# Nanobody substitutions against general stress protein 26

A tryptophan at the end of a largely hydrophobic helix was the most distinctive residue of this site on general stress protein 26 from Paracoccaceae. Nearby strands and loops added backbone groups and charged side chains.

Target sequence: MADTKLAQTDPKAALWKQLGKLRAGMLGVEGSGQHMQPMSHHCDEAAAKLWFLTKRSTDLFRAIGPSSTAHFCIIAHDEDFHACLSGHIAEETDRAKLDEMWNPVVAAWFEGKDDPDLVMVSVKLRSAAIWASTSSTARFAYEIAKANVTDSDPEVGVHNVVTFA

Starting nanobody (VHH): QLQLVESGGGLVQAGGSLRLSCTASGSSRLMGWFRQGPGKEREFVASIVVRNGTTYYADSVKGRFTISRDNAKNTLYLQMNSLKSEDTAVYYCAALTGESPGFYRTHWGKGTRVTVSS

This is the structural model for those sequences.
Amino acid sequence: MADTKLAQTDPKAALWKQLGKLRAGMLGVEGSGQHMQPMSHHCDEAAAKLWFLTKRSTDLFRAIGPSSTAHFCIIAHDEDFHACLSGHIAEETDRAKLDEMWNPVVAAWFEGKDDPDLVMVSVKLRSAAIWASTSSTARFAYEIAKANVTDSDPEVGVHNVVTFA
Amino acid sequence: QLQLVESGGGLVQAGGSLRLSCTASGSSRLMGWFRQGPGKEREFVASIVVRNGTTYYADSVKGRFTISRDNAKNTLYLQMNSLKSEDTAVYYCAALTGESPGFYRTHWGKGTRVTVSS
């Protein structure tokens, strides 16, 4: 995949590209004792944030404290890109951001933007671990064959940890 | 598995009207119409929130198309007026099911073809 090379040269760009392709990932609050759950994310690359709309009446929202850390995990459809993102999770009240995120899908779950069960949360990203690999069968077979002849490990993927300001 | 069956497509002159129908085999939270023109990606047309009847329209169809639903028949309608050649597409009924905005399933019908001739 072209994303393996991008993950080597500009891992943050590769991450945002993959986040933009995916509808959802697994979100969890560190220390909550709860399983991670699927959540539809809204990307905000300029702010280094992921945004979520959820219900106040959920165990997820109840687990958020003033200093809470969340993790967000993604797997690309082709299974050639994995990432675990980490950062500070908090309730947000920014009406302009809510207006931006509002759409017919969101509206199916709430009595409008003033629904008391509607809550917006953000994850301000601190770091992410990224694993990217080739999905090309020909490249994979070549790398395996090369590794056997040269007694070396095949060049089939990259691992990076990135940090955010 | 929720099943969606569209009908009402056909050939119509520009400026004319058609009414599409979609019968659903079960309940959902949101129903809507999408369309896919020749060589184009599928695009949103209109939707209706099942619980309260709130409607949404793409800018390209506002004022010309009306979405509605018959709760008793579990049937979604799209009234298409003042049709234009650019409305030519396969129209798909869609419905969303699930427990939260964080995780839902989209169900699609097989589509019905609308052709608008000049």
């Amino acid at each position: 995949m072209a994303d393996t090379k991008l993950a080597q040269t500009d891992p943050k760009a590769a991450l945002w590209k993959q986040l933009g392709k995916l509808r959802a990932g697994m979100l969890g609050v560190e220390g909550s004792g709860q399983h991670m759950q699927p959540m539809s994310h809204h990307c905000d690359e300029a702010a280094a944030k992921l945004w979520f709309l959820t219900k106040r009446s959920t165990d997820l929202f109840r687990a958020i404290g003033p200093s809470s850390t969340a993790h967000f995990c993604i797997i690309a459809h082709d299974e050639d890109f994995h990432a675990c993102l980490s950062g500070h999770i908090a309730e947000e009240t920014d009406r302009a951001k809510l207006d931006e995120m509002w759409n017919p899908v969101v509206a199916a779950w709430f009595e409008g933007k003033d629904d008391p069960d509607l809550v917006m949360v953000s994850v301000k990203l601190r770091s992410a671990a990224i694993w990217a690999s080739t999905s090309s069968t020909a490249r994979f077979a070549y790398e395996i064959a090369k590794a056997n002849v040269t007694d070396s490990d095949p060049e089939v993927g990259v691992h990076n940890v990135v940090t955010f300001a | 598995q929720l099943q969606l069956v569209e009908s009402g497509g056909g050939l119509v002159q520009a400026g004319g009207s058609l009414r599409l129908s979609c019968t659903a085999s079960g309940s959902s939270r949101l129903m809507g119409w999408f369309r896919q023109g020749p060589g184009k990606e599928r695009e949103f047309v209109a939707s209706i929130v099942v619980r309260n009847g709130t409607t949404y329209y793409a800018d390209s169809v506002k004022g010309r198309f009306t979405i509605s639903r018959d709760n008793a028949k579990n049937t979604l309608y799209l009234q298409m007026n003042s049709l234009k050649s650019e409305d030519t597409a396969v129209y798909y009924c869609a419905a969303l099911t699930g427990e939260s905005p964080g995780f839902y399933r989209t169900h699609w019908g097989k589509g019905t073809r609308v052709t608008v001739s000049s």

All structures and binding outcomes here were predicted by a model, and experiments might show otherwise. Numbering is sequential along each chain and follows no antibody scheme. Every substitution was made in the binder, and each design was built on and compared with the best so far, called the template.

## R29K+G102S

Binder R29 lay against target W109, near the like charge of target K55, while binder G102 hydrogen-bonded through its backbone to target S40. The design performed about as well as the template in silico and was not kept. K29 still met W109, without the close like-charge pairing. S102 retained the S40 bonds, touched target M39 and bonded to the backbone of target L53, all without a clear net benefit.

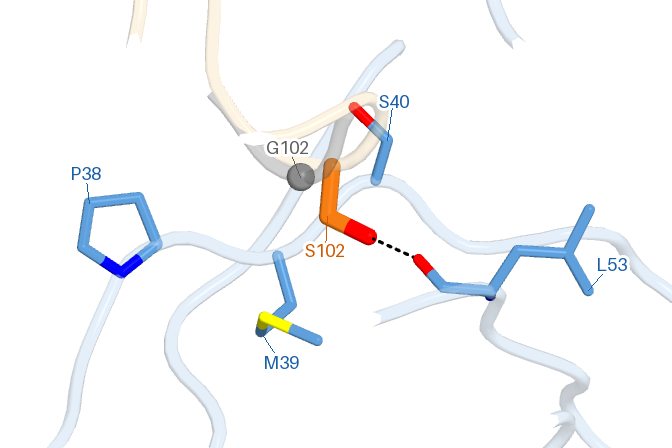
G102S is shown with target P38, M39, S40 and L53, with the old side chain gray, the new one orange and target residues blue. Only one of the repeated predictions is pictured each time, with dashes for its possible hydrogen bonds; the text counts only contacts that most of the models share.

## G98R

Binder G98 only grazed target W109. Arginine here was expected to hurt binding, so glycine stayed. The model could not place this design reliably. A long, positive side chain may have been hard to accommodate near target K55, though no contacts established that.

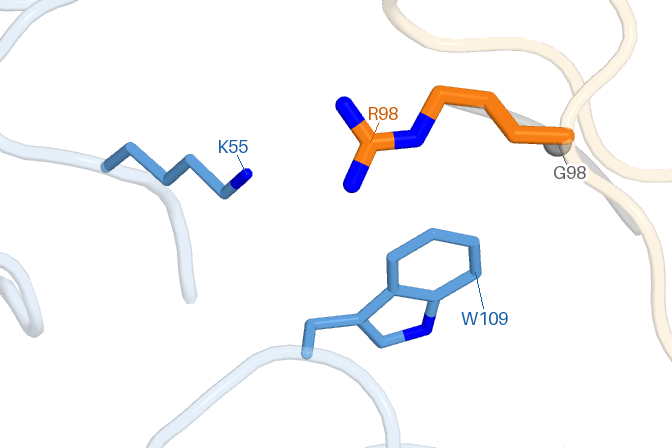
G98R is laid onto the template's pose, beside target K55 and W109.

## R29A+Y104H

Binder R29 leaned on target W109, and binder Y104 lay against target R23, V105 and W109, its backbone hydrogen-bonded to R23. The pair underperformed in silico and was dropped. No dependable pose emerged. Shrinking both side chains may have uncovered the tryptophan, but their effects could not be separated.

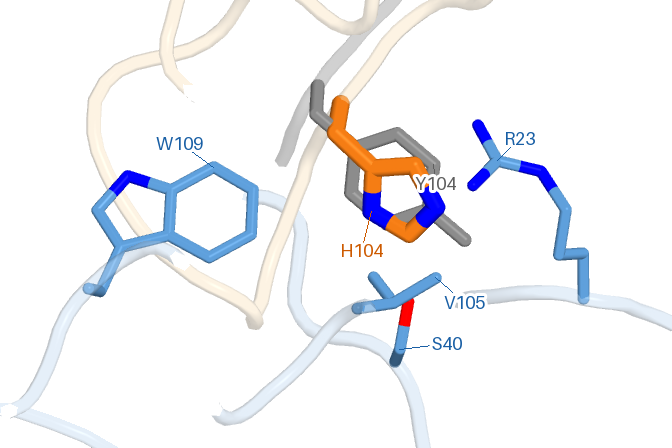
Y104H appears among target R23, S40, V105 and W109.

## R29K+R51K+E99D+G102S

Binder R51 formed a salt bridge with target E111 and a hydrogen bond to the backbone of target F110. Binder E99 brushed target K55 and W109, while R29 met target W109 and G102 bonded to target S40. By the model, binding was about as likely as before, and the template stood. K51 kept the salt bridge but lost the F110 bond, D99 stayed peripheral, and K29 and S102 repeated their earlier contacts. The F110 bond therefore seemed dispensable in this combination.

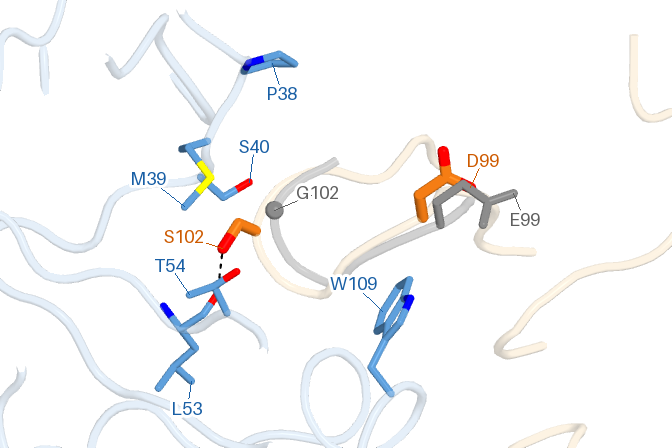
G102S and E99D are drawn with target P38, M39, S40, L53, T54 and W109.

## T97W+G98Q+S100W+P101W

In the binder's third hypervariable loop, T97, G98 and S100 skimmed target W109, and P101 rested on target W109 and F110. The model rated this design less likely to bind, and it was set aside. Its placement was uncertain. Three added tryptophans may have overcrowded a loop already close to the target's aromatic rings.

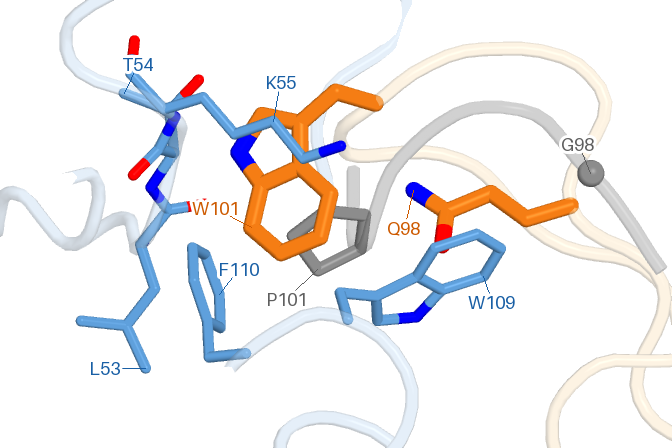
P101W and G98Q are overlaid on the template's pose, with target L53, T54, K55, W109 and F110.

## G98D

Aspartate replaced the binder glycine at the edge of target W109. It was expected neither to help nor to hurt, and was not carried forward. D98 made no lasting target contact. Elsewhere, binder P101 gained contacts with target K55 and T58, while binder R51 lost its bond to target F110. Glycine thus appeared nonessential, suggesting that arginine's earlier problem was its length or charge.

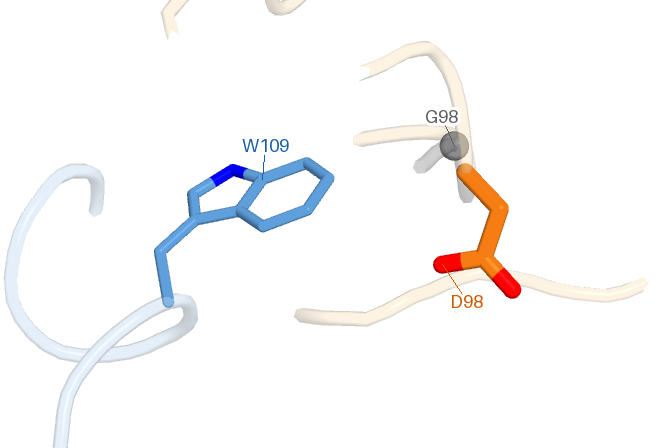
G98D is shown with target W109.

## R29Y+E99Y+P101V+Y104D

Binder R29, P101 and Y104 all pressed against target W109, which E99 touched only lightly. Together, the substitutions underperformed the template in silico and were discarded. The model found no convincing arrangement for the complex. Aspartate at 104 could have been costly, since burying a charge against nonpolar groups strips away its water, but the other substitutions may also have contributed.

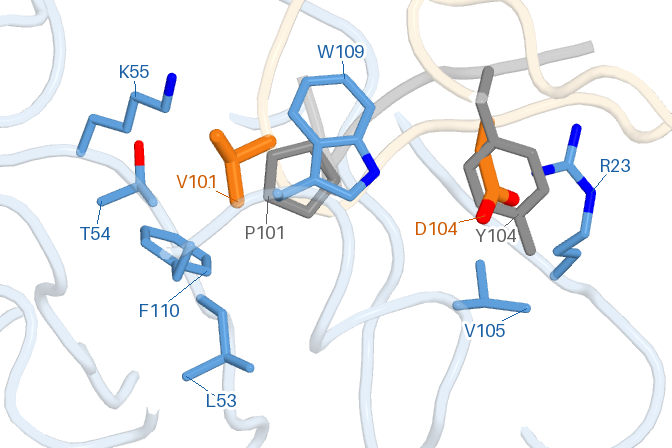
P101V and Y104D appear with target R23, L53, T54, K55, V105, W109 and F110.

## S100F

Binder S100 made only glancing contact with target W109. Phenylalanine left predicted binding about unchanged, and serine was retained. The new ring hardly reached W109 either, and binder G102 lost a hydrogen bond to target S40. Added hydrophobic area probably offered little at a position where it found no surface to cover.

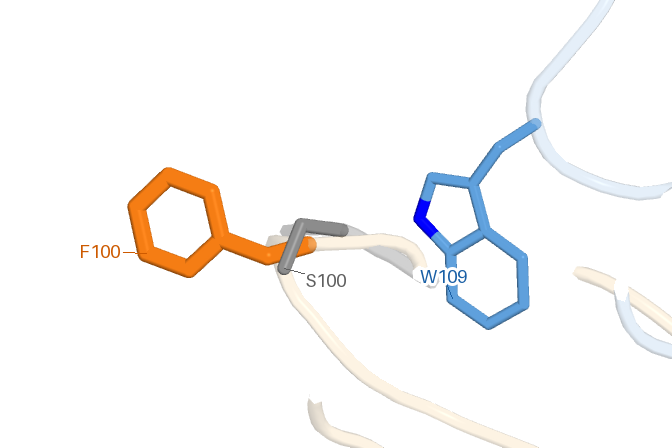
S100F is drawn beside target W109.

## R29F+Y104F

Binder R29 and Y104 shared target W109, with Y104 also lying against target R23 and V105. The design ran level with the template in silico and was not adopted. F29 spread across target V105, A108 and W109. F104 kept V105 and its backbone bond to R23 but no longer packed against R23 or W109. Gains at one position may have offset losses at the other.

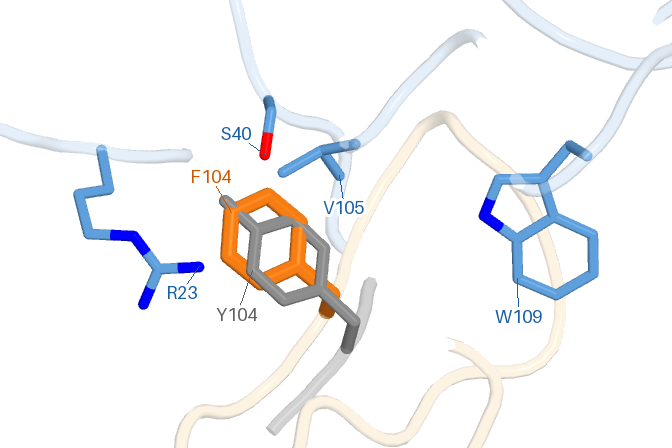
Y104F is shown among target R23, S40, V105 and W109.

## R29L+S47Y+G102D+Y104D

Binder S47 sat at the fringe of target P104, G102 bonded to target S40, and R29 and Y104 both contacted target W109. This combination was expected to hurt binding, leaving the template in place. No trustworthy contacts could be assigned. Two new carboxylates at closely engaged positions were a plausible cause, as was the extra bulk at 47.

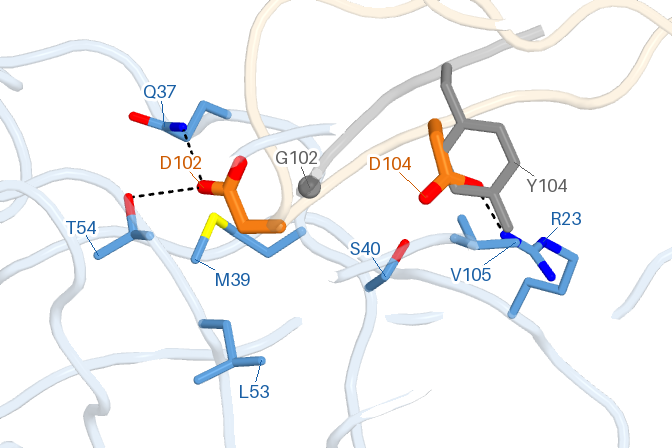
G102D and Y104D appear with target R23, Q37, M39, S40, L53, T54 and V105.

## P101E

Binder P101 rested against target W109 and F110. With glutamate there, the design outperformed the template in silico by a wide margin and replaced it.

E101 lay against target V106 and W109 and hydrogen-bonded through its backbone to target S40, while binder G102 lost its backbone-to-backbone bond with that serine. Binder L30, F44 and L96 gained contacts with target A108, P104 and W109, respectively, and binder R29 no longer sat close to target K55. Proline restricts the backbone and lacks an amide hydrogen, so replacing it may have let the loop settle more favorably. No salt bridge appeared for E101, leaving the role of its charge unclear.

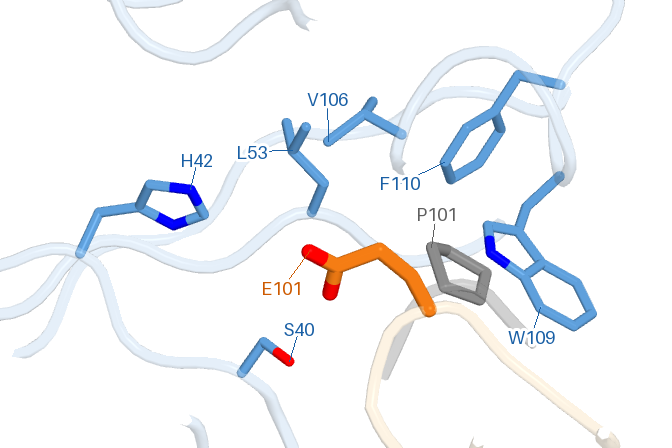
P101E is drawn with target S40, H42, L53, V106, W109 and F110.

## L30H+V49I+E99D+S100N

In the template carrying E101, binder L30 covered target V105 and A108, V49 met target A108, and E99 and S100 grazed target W109. By the model, the design was far less likely to bind, and it was rejected. It had no reliable pose. A polar histidine or a bulkier isoleucine may have disturbed the fit against the helix, though neither was tested alone.

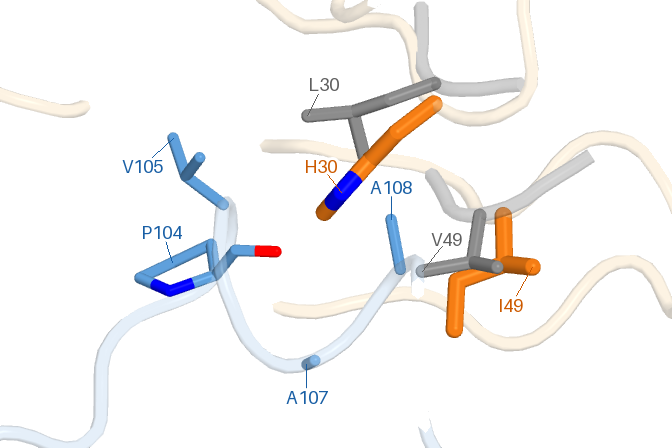
L30H and V49I are shown with target P104, V105, A107 and A108.

## L96D+Y104N

Binder L96 and Y104 both lay on target V105 and W109, and Y104 also reached target R23. The pair underperformed heavily in silico, so both original residues stayed. The complex could not be modelled with confidence. Small polar side chains probably made poor replacements for the leucine and aromatic ring covering this hydrophobic patch.

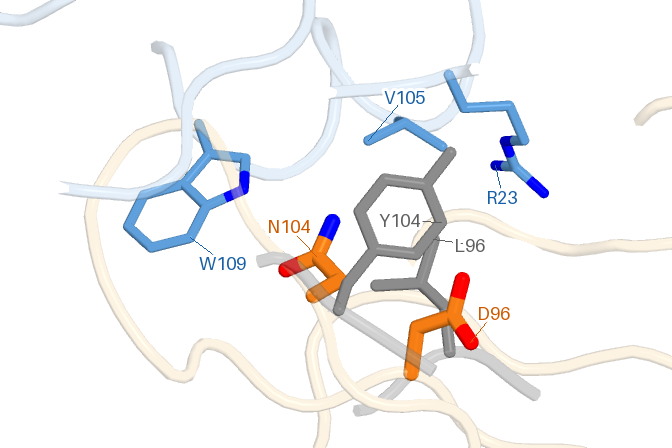
Y104N and L96D appear beside target R23, V105 and W109.

## R51S

Binder R51 held a salt bridge to target E111. Serine made little difference to predicted binding, and the template kept arginine. S51 scarcely reached E111. Binder E101 also shifted, trading its backbone bond to target S40 and its contact with target W109 for packing against S40 and a hydrogen bond to target H42. Either the salt bridge contributed little or this rearrangement compensated.

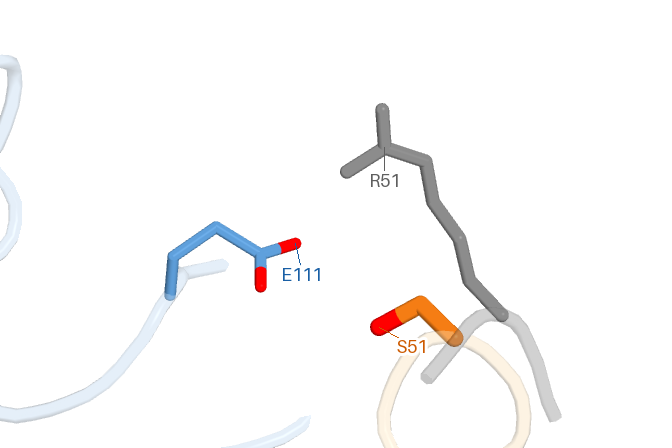
R51S is drawn with target E111.

## G102A+T106E

Binder G102 now made only faint contact with target R23, A24, P38, M39 and S40, and binder T106 had no consistent target partner. The pair was expected to help binding and entered the template. A102 nestled against target P38, M39 and S40, whereas E106 found no steady contact. Along the helix, binder L30 exchanged target A108 for P104, and binder L96 lost target W109. Alanine's methyl group plausibly filled a small gap against the strand, although an indirect effect of E106 remained possible.

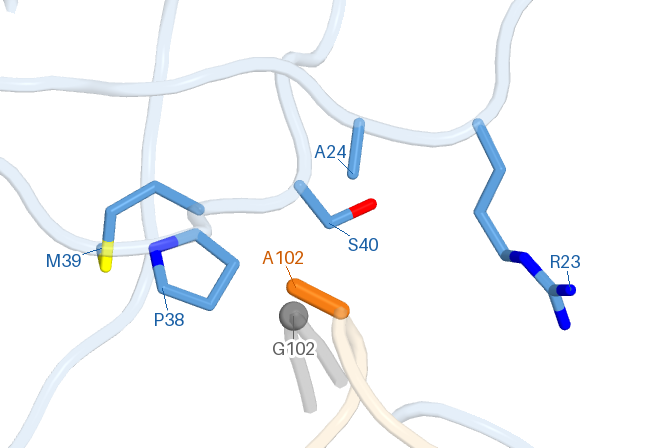
G102A is shown among target R23, A24, P38, M39 and S40.

## R29K+S47T+L96I+F103V

Binder R29 contacted target W109, S47 brushed target P104, and L96 lay on target V105, while F103 had no stable contact in this template. The design was more likely to bind, by the model, and all four substitutions were kept. I96 met target W109 and V103 met target P38, while K29 and T47 preserved the earlier contacts. The branched side chains at 96 and 103 may have fitted better, even with binder R51 now near the like charge of target K55. No single substitution could be credited.

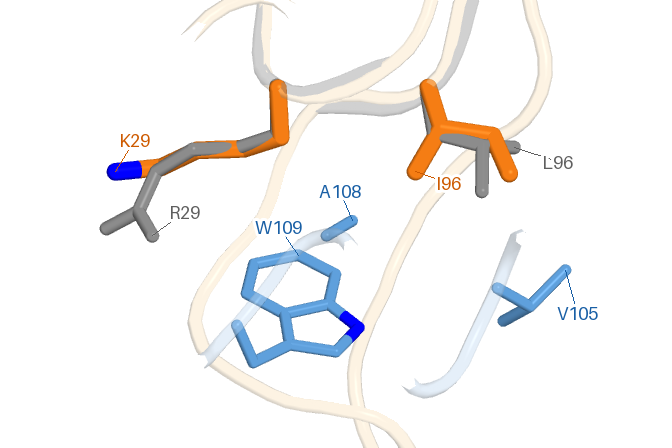
R29K and L96I appear with target V105, A108 and W109.

## R29K+S47T+L96I+P101E+G102A+F103V+T106E

The best design overall carried these seven substitutions. It far outperformed the starting nanobody in silico, although its interface was predicted with only moderate confidence.

Final sequence: QLQLVESGGGLVQAGGSLRLSCTASGSSKLMGWFRQGPGKEREFVATIVVRNGTTYYADSVKGRFTISRDNAKNTLYLQMNSLKSEDTAVYYCAAITGESEAVYREHWGKGTRVTVSS

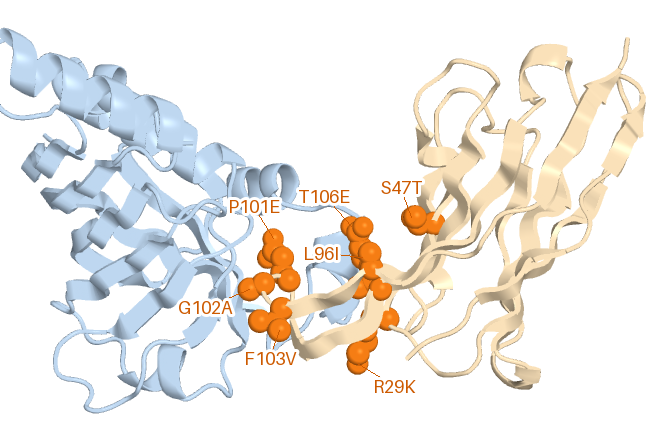
The whole final complex is shown with the target pale blue, the binder pale orange and side chains that differ from the start as orange spheres.

## What the predictions favored

The predictions favored nonpolar cover for the target helix from P104 to W109. Binder L30, V49 and Y56 covered target P104, V105 and A107 between them, while binder K29, I96 and Y104 gathered around W109. At 104, tyrosine was retained and phenylalanine was tolerated alongside R29F.

The clearest single gain came from glutamate in place of proline at binder 101, which ended up against target S40 and V106 and hydrogen-bonded to target H42. Beside it, compact nonpolar residues, A102 and V103, appeared to suit the target strand from P38 to S40, though both arrived with other substitutions. The salt bridge from binder 51 to target E111 seemed optional, and phenylalanine at 100 added nothing evident.

The predictions disfavored arginine at binder 98 and a loop loaded with tryptophans. Every design with histidine, asparagine or aspartate at 104, aspartate at 96 or histidine at 30 also underperformed. Those results came from combined substitutions, but together they argued for keeping these helix-facing positions hydrophobic.